The target is an exonuclease domain-containing protein from Psychroflexus.

Target sequence: MNWLKNIFTDTSNYPDYWKDYAAAFQQKNKQRVVVLDSETTGLNPAKDKILSIGAVALHETIISVKDQFSVLVKQDFNSAESVLIHGIVKNSSHDYLTEAEAIQQLLEFIGSAKIIGHHIQFDIHMINLVLKKLNLPNLKNKVEDTSDLYAKFKGVHHPIQKSLDDLCTEFNIPKKDRHTALGDAFLTAQVYQRLLIQ

Starting nanobody, numbered sequentially along the chain: QVQLVESGGGLVQAGGSLRLSCAASGFLISLNWMYWYRQAPGKEREWVAAINRDGSYTEYADSVKGRFTISRDNAKNTVYLQMNSLKPEDTAVYYCYVGFKGRYWGQGTQVTVSA

Computed backbone of the complex, before any changes:
């Protein structure tokens, strides 16, 4: 009987930015891929929160530096947590956005593109938790993990457990701006390029 | 704080069975491939088994294939290794592992198989 409930679901009350995002999947641009990373307070989705999101697009395997995304996310913390968070999210010169504002800008940026990341299932899960708070469906994008791609490229059946640092070292990629969401997204995009060429 | 805690090791006679558990905290195993490794005295740590995010795919080292079974209970955030038809050469410290935004190992649990 679950299919009957799905037939009667009405999406007319979703905000316009969600409807625009969903409509983008009718005319997919398969040449655009988005590499995404986030910074969080920790790795436990039950208690941890997104602090920043960074992303960069590739068009036909070429990194488009003009096609990038970087936002800081406002979260409510006490004074001790604020000190720790400032240490995590440094090198920021931009205003903080609410979760709602960040999601709107993120959906506009990613469109229907395939999302790439290193251990990306965590980032997708955290973004989907924010969507759930906003009473919106999960992301619709196809997702691919560079750890899975690397394992496939090396001819093993399971992901090789290498950190982003290890992959950058292996591919001779300078590790500039490590530990910022956009910096890590750029490093991941370069790893992805190497995996496509080889 | 990512933690992996193995249990269920012990002394067993050849041909016997043991079930290892790995209780995870500080992250969700459901988002990750999970692994068992082992290290015998004087040897390098070696991969034993892998299981994908939803448990639909498993893979084993040739030396344990057909005797060991990796499984997961995502609701309990726990991974298992059922070890059957144990041999003295299976004697090792067994480690649970995840490569997730870093490299995280459990403390290990000793398995000793006597002839």

All structures and binding outcomes here are a model's predictions, not measurements.

## Round 1: CDR1 and CDR3 together

What do G26→D/L31→D/G99→E/F100→I do to the starting nanobody?

Result: Predicted affinity increases, making this the best design so far. D26 gains a backbone hydrogen bond with target N44 and a salt bridge to target K47. D31 trades leucine's packing on target F122 for contact with Q121 and a hydrogen bond to H125. E99 adds a side chain against target H119 and S163, while I100 keeps phenylalanine's contacts. No single mutation can take the credit.

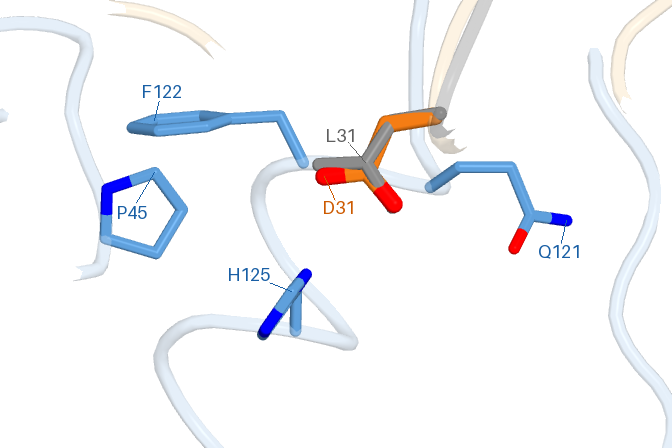
Binder L31→D, with the old side chain gray, the new one orange, and target P45, Q121, F122 and H125 blue. Here and below, any dashes link polar atoms that lie close in one sampled model; the description keeps to bonds found in a majority of the models.

## Round 2: Two tyrosines and a glutamate

How does the updated binder respond to Y57→F/Y97→G/E99→A?

Result: The set is predicted to weaken binding sharply and is dropped. A99 touches target H119 and Q161 but loses the backbone hydrogen bond to H119 and the packing on S163. Elsewhere, binder R53 loses its salt bridge to target D148, and binder K101 its hydrogen bond to target H118. Trimming two CDR3 side chains may shift how the nanobody sits.

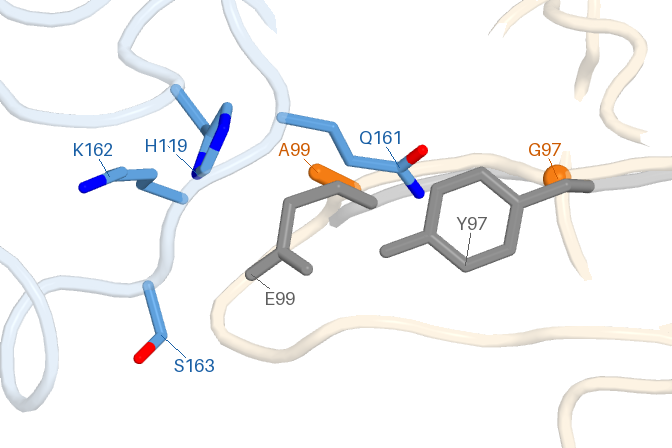
Binder E99→A and Y97→G beside target H119, Q161, K162 and S163.

## Round 3: Smaller side chains

What happens with D26→G/N32→A/Y57→S?

Result: These mutations are predicted to strengthen binding, and all three carry forward. G26 gives up the salt bridge to target K47 but keeps the backbone hydrogen bond with N44, so the bridge appears dispensable. Neither A32 nor S57 makes a lasting contact. Binder D31 gains packing on target F122, but the contacts otherwise leave the improvement unexplained.

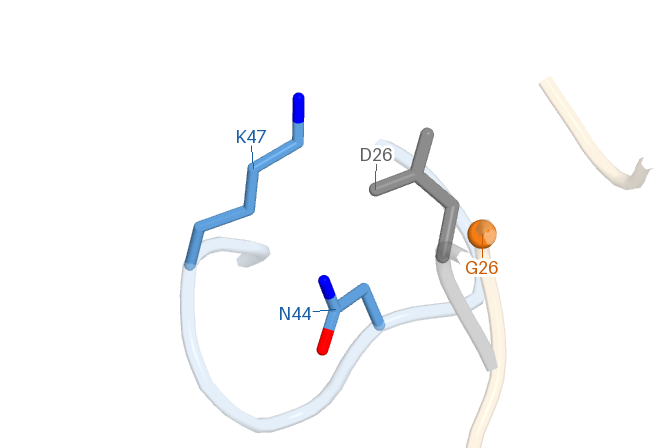
Binder D26→G near target N44 and K47.

## Round 4: Reshaping CDR3

Does Y97→T/E99→I/Y104→W suit the target?

Result: Predicted affinity decreases, so the round 3 design stays. T97 loses tyrosine's contact with target Q161. I99 still packs against target H119, but the backbone hydrogen bond there is gone, as is contact with target S163. W104 rests on target L43 just as tyrosine does, so the bigger ring finds no new partner.

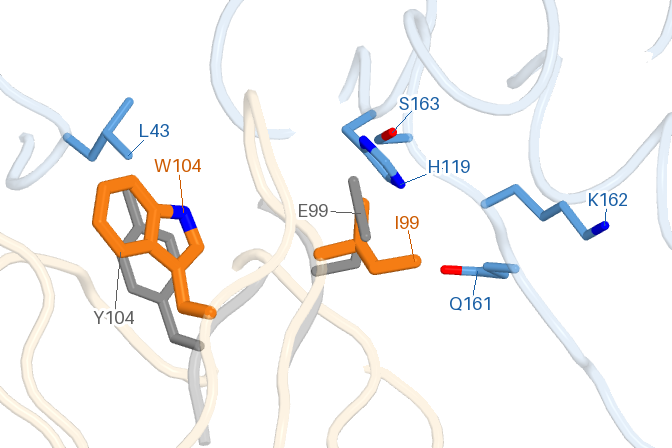
Binder E99→I and Y104→W with target L43, H119, Q161, K162 and S163.

## Round 5: Exchanging rings

What about three ring swaps and a branched side chain, G26→I/F27→W/Y35→F/Y97→H?

Result: A large decrease in predicted affinity rules this set out. I26 loses the backbone hydrogen bond with target N44, and W27 only grazes target L43, where phenylalanine packs. F35 touches more of the target, adding H158 and P159, and H97 stays on target Q161. A looser fit at the start of CDR1 may outweigh those additions.

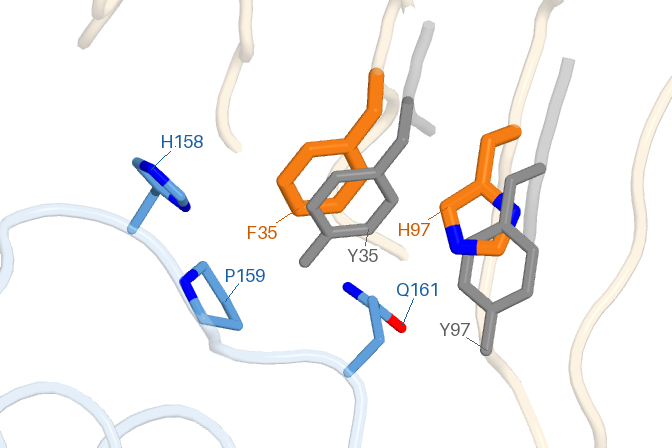
Binder Y35→F and Y97→H alongside target H158, P159 and Q161.

## Round 6: Moving a leucine, reversing a charge

How does L28→A/D31→L/R103→E fare?

Result: It is predicted to weaken binding and is not kept. Binder R103 forms a salt bridge with target D166, whereas E103 puts two negative charges close together, a plausible penalty. A28 retains little of leucine's contact with target P45. L31 still packs against target F122 and H125, without aspartate's hydrogen bond.

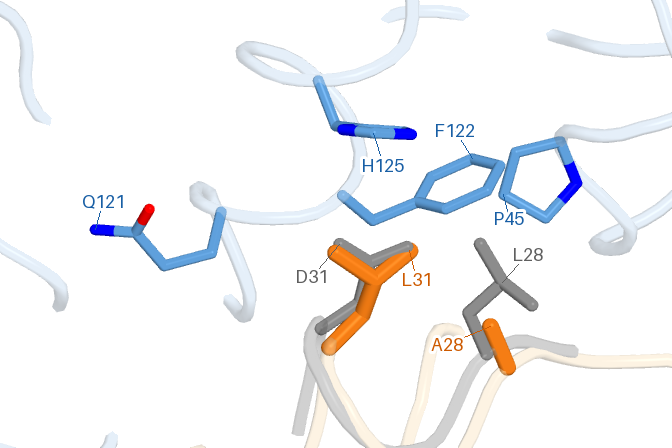
Binder D31→L and L28→A near target P45, Q121, F122 and H125.

## Round 7: Acid lengths and a histidine

What comes of D31→E/E59→D/Y104→H?

Result: Predicted affinity decreases, and the mutations are discarded. The longer E31 keeps the hydrogen bond to target H125 but leaves F122, while D59 sits more firmly on target H157. H104 loses tyrosine's contact with target L43. Both lost contacts involve hydrophobic target residues, which may explain the cost.

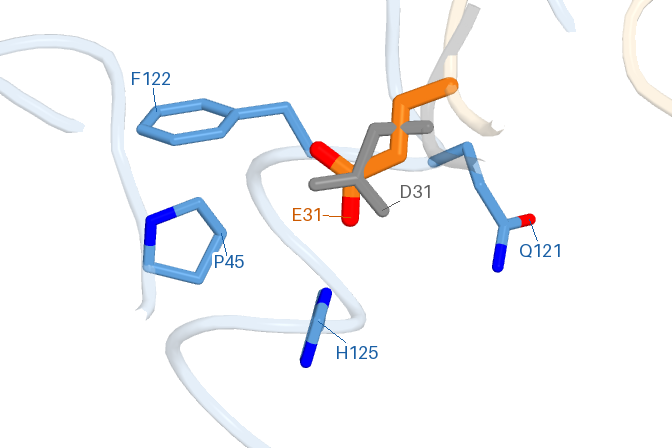
Binder D31→E with target P45, Q121, F122 and H125.

## Round 8: One hydroxyl

Does Y104→F alone make a difference?

Result: Predicted affinity is essentially unchanged, and Y104 stays. Both rings lie against target L43, so the hydroxyl seems to contribute little. Since tryptophan also makes this contact and histidine does not, the position appears suited to a fairly hydrophobic ring.

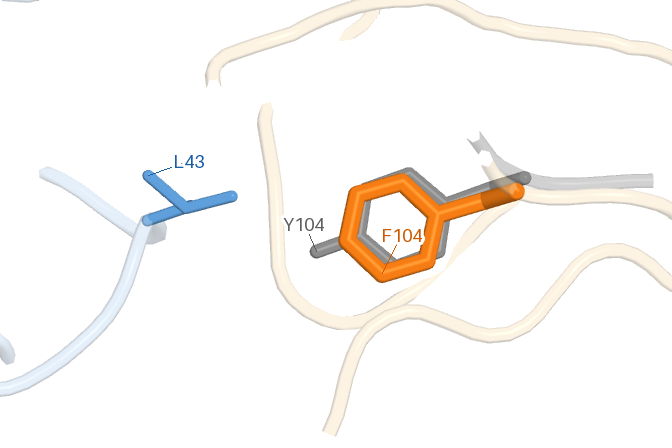
Binder Y104→F beside target L43.

## Round 9: Positions 28, 31 and 99

What is the effect of L28→A/D31→L/E99→G?

Result: The trio is predicted to weaken binding greatly and is set aside. A28 still reaches target P45, and L31 still covers target F122 and H125, minus the hydrogen bond. G99 makes backbone hydrogen bonds but has no side chain to pack against target H119, K162 and S163. Binder W33 also loses its hydrogen bond to target D148.

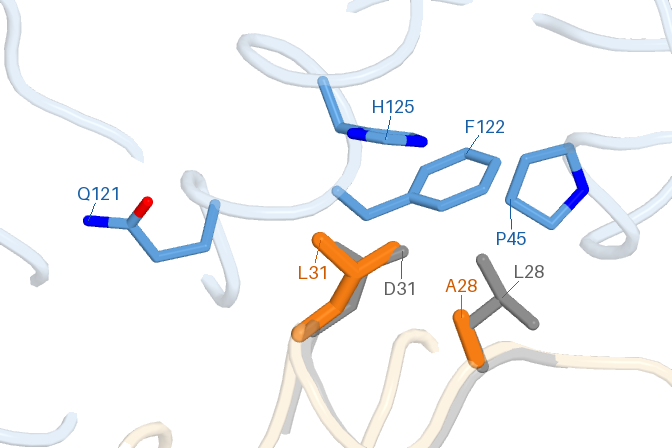
Binder D31→L and L28→A alongside target P45, Q121, F122 and H125.

## Round 10: More hydrophobic surface

Where does G26→L/D31→V/E59→Y take the binder?

Result: Predicted affinity holds about level, so the best design so far stands. L26 loses the backbone hydrogen bond with target N44. V31 leaves target H125 and packs against Q121 and F122, while binder L28 picks up contact with H125. Y59 merely brushes target P159. The added packing may offset the lost hydrogen bonds.

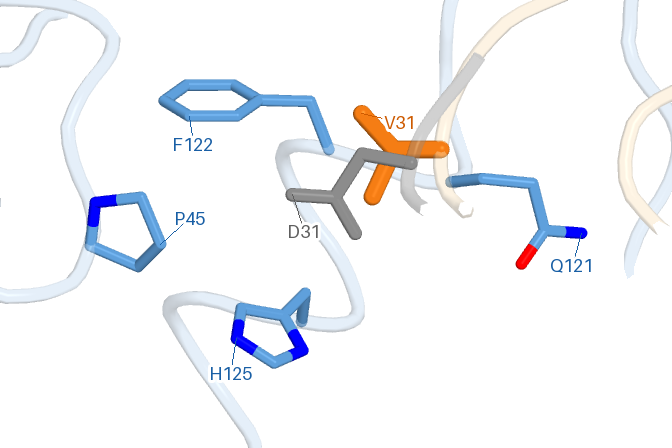
Binder D31→V near target P45, Q121, F122 and H125.

## Round 11: Position 99 alone

What does E99→G do by itself?

Result: Predicted affinity decreases, and E99 is retained. Glycine preserves the backbone hydrogen bond to target H119 but removes the packing on H119, K162 and S163. With nothing else mutated, this suggests that the glutamate side chain earns its place, perhaps by filling space among these polar target residues.

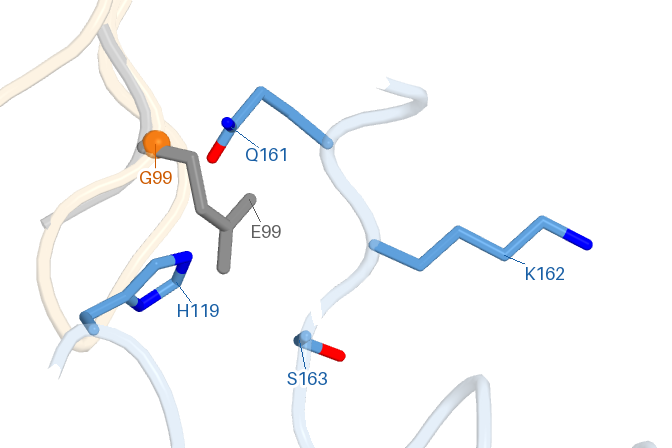
Binder E99→G with target H119, Q161, K162 and S163.

## Round 12: All three loops

How does the binder take G26→I/F27→A/R53→Y/I100→T?

Result: Predicted affinity decreases steeply, and none of the four is kept. Y53 still touches target Q121, but a neutral ring cannot replace arginine's salt bridges to target D145 and D148. A27 and T100 both lose contact with target L43, and I26 loses the hydrogen bond with target N44. The damage may be spread over several sites.

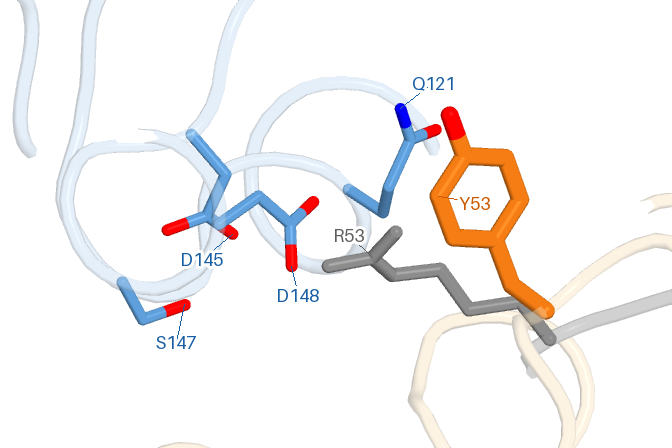
Binder R53→Y beside target Q121, D145, S147 and D148.

## Round 13: Three charged positions

What follows from D31→L/R53→N/R103→D?

Result: This combination is predicted to weaken binding substantially and is rejected. Replacing both arginines removes the salt bridges to target D145, D148 and D166. The short N53 only skims target Q121, and D103 finds no stable partner. L31 keeps the packing on target F122 and H125, so the missing positive charges are the likelier cause.

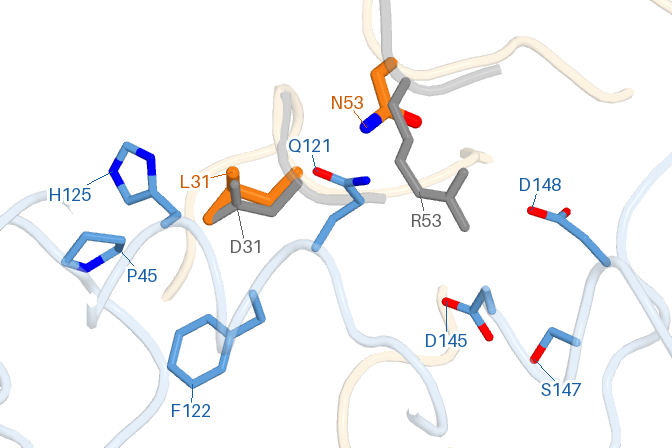
Binder D31→L and R53→N with target residues including Q121, F122, H125, D145 and D148.

## Round 14: Position 31 alone

And what does D31→L do on its own?

Result: Predicted affinity increases, and this becomes the best design so far. Leucine gives up the hydrogen bond to target H125 but packs across Q121, F122 and H125, while binder L28 also gains contact with H125. This patch seems to reward nonpolar packing over that hydrogen bond. The losses in rounds 6, 9 and 13 therefore probably come from the accompanying mutations, and round 1 may improve despite L31→D.

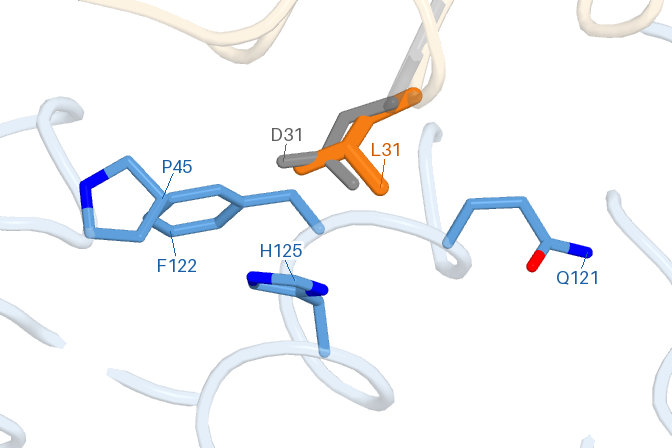
Binder D31→L beside target P45, Q121, F122 and H125.

## Round 15: The CDR3 lysine

What does K101→A change?

Result: This single mutation is predicted to weaken binding severely, so K101 stays. Lysine's charged tip pairs with target D37 and D123, and the residue also hydrogen-bonds to the backbone of target H118 and packs against L43, H119 and F122. Alanine keeps only the L43 contact, and binder Y104 loses its own contact there. Both reach and charge probably matter.

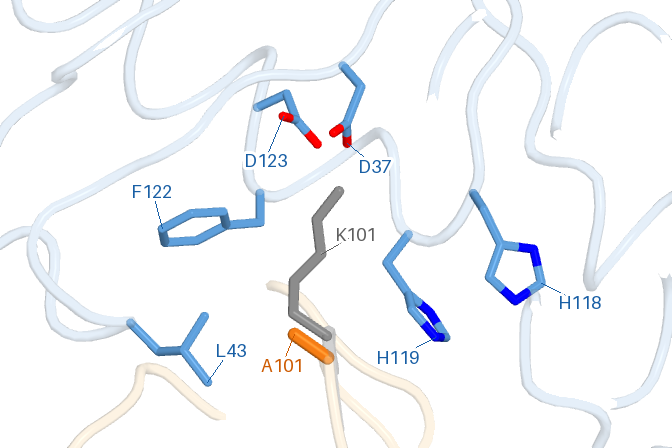
Binder K101→A among target D37, L43, H118, H119, F122 and D123.

## Round 16: One methyl group

How does G26→A compare?

Result: There is no appreciable change in predicted affinity, and G26 remains. The hydrogen bond with target N44 runs between backbones, and alanine preserves it, as aspartate does in round 1. Designs with isoleucine or leucine here lose it, though they carry other mutations too.

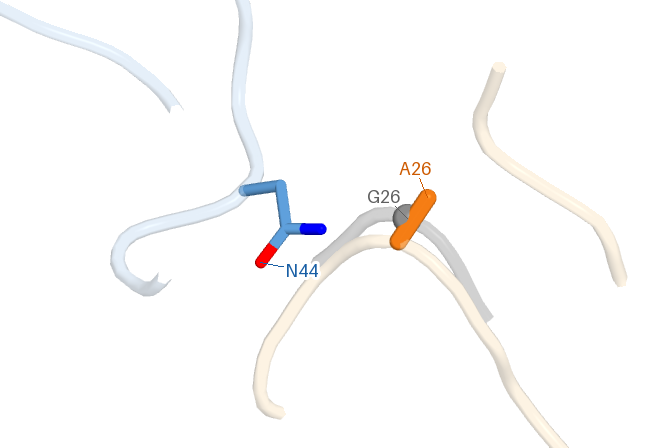
Binder G26→A next to target N44.

## Round 17: Four shorter side chains

What happens with W33→Y/R53→N/E99→G/R103→N?

Result: Predicted affinity decreases by a wide margin, and the set is dropped. The two asparagines lose the salt bridges to target D145, D148 and D166. Y33 stays on target P159 but lacks tryptophan's hydrogen bond to D148, and G99 hardly meets target H119. The loss of so many polar contacts together likely explains the result.

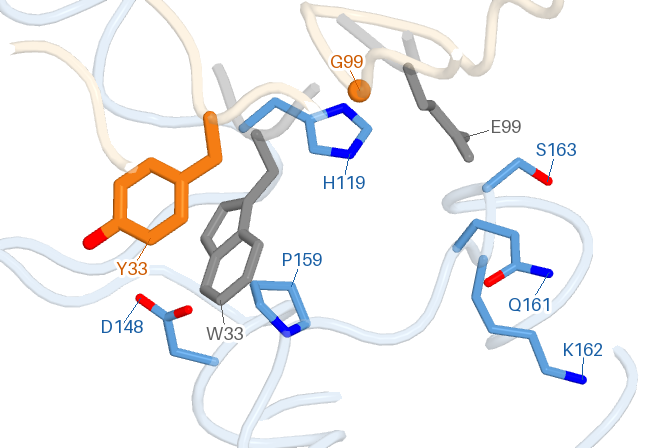
Binder W33→Y and E99→G with target H119, D148, P159, Q161, K162 and S163.

## What this target wants

The best design overall comes from round 14. It differs from the start by N32→A/Y57→S/G99→E/F100→I, and its predicted affinity is much higher.

Final sequence: QVQLVESGGGLVQAGGSLRLSCAASGFLISLAWMYWYRQAPGKEREWVAAINRDGSSTEYADSVKGRFTISRDNAKNTVYLQMNSLKPEDTAVYYCYVEIKGRYWGQGTQVTVSA

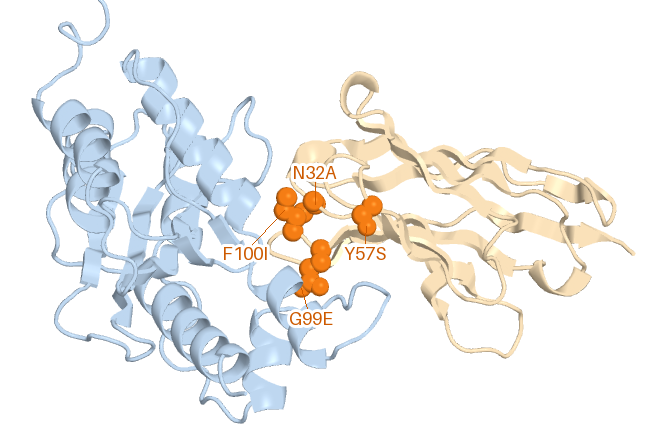
The final complex, with the target pale blue, the binder pale orange and side chains that differ from the start shown as orange spheres.

The predictions favor long, positively charged side chains facing the target's aspartates. Binder K101, paired with target D37 and D123, is the clearest case because it is tested alone. Binder R53, facing target D145 and D148, and binder R103, facing target D166, point the same way, though only in combined mutations.

Around these charges, the predictions favor close packing. Binder position 31 prefers leucine to aspartate against target Q121, F122 and H125, and position 99 prefers glutamate to glycine beside target H119 and S163. Binder L28 and I100 supply nonpolar contact with target P45 and F122, respectively, while binder W33 links target D148 and P159. Binder F27 and Y104 cover target L43, with phenylalanine serving about as well at 104. At binder position 26, either glycine or alanine keeps the backbone bond with target N44.

The predictions argue against removing or reversing the three positive charges, stripping the side chain from position 99, and combinations that loosen the binder's hold on target L43 and P45.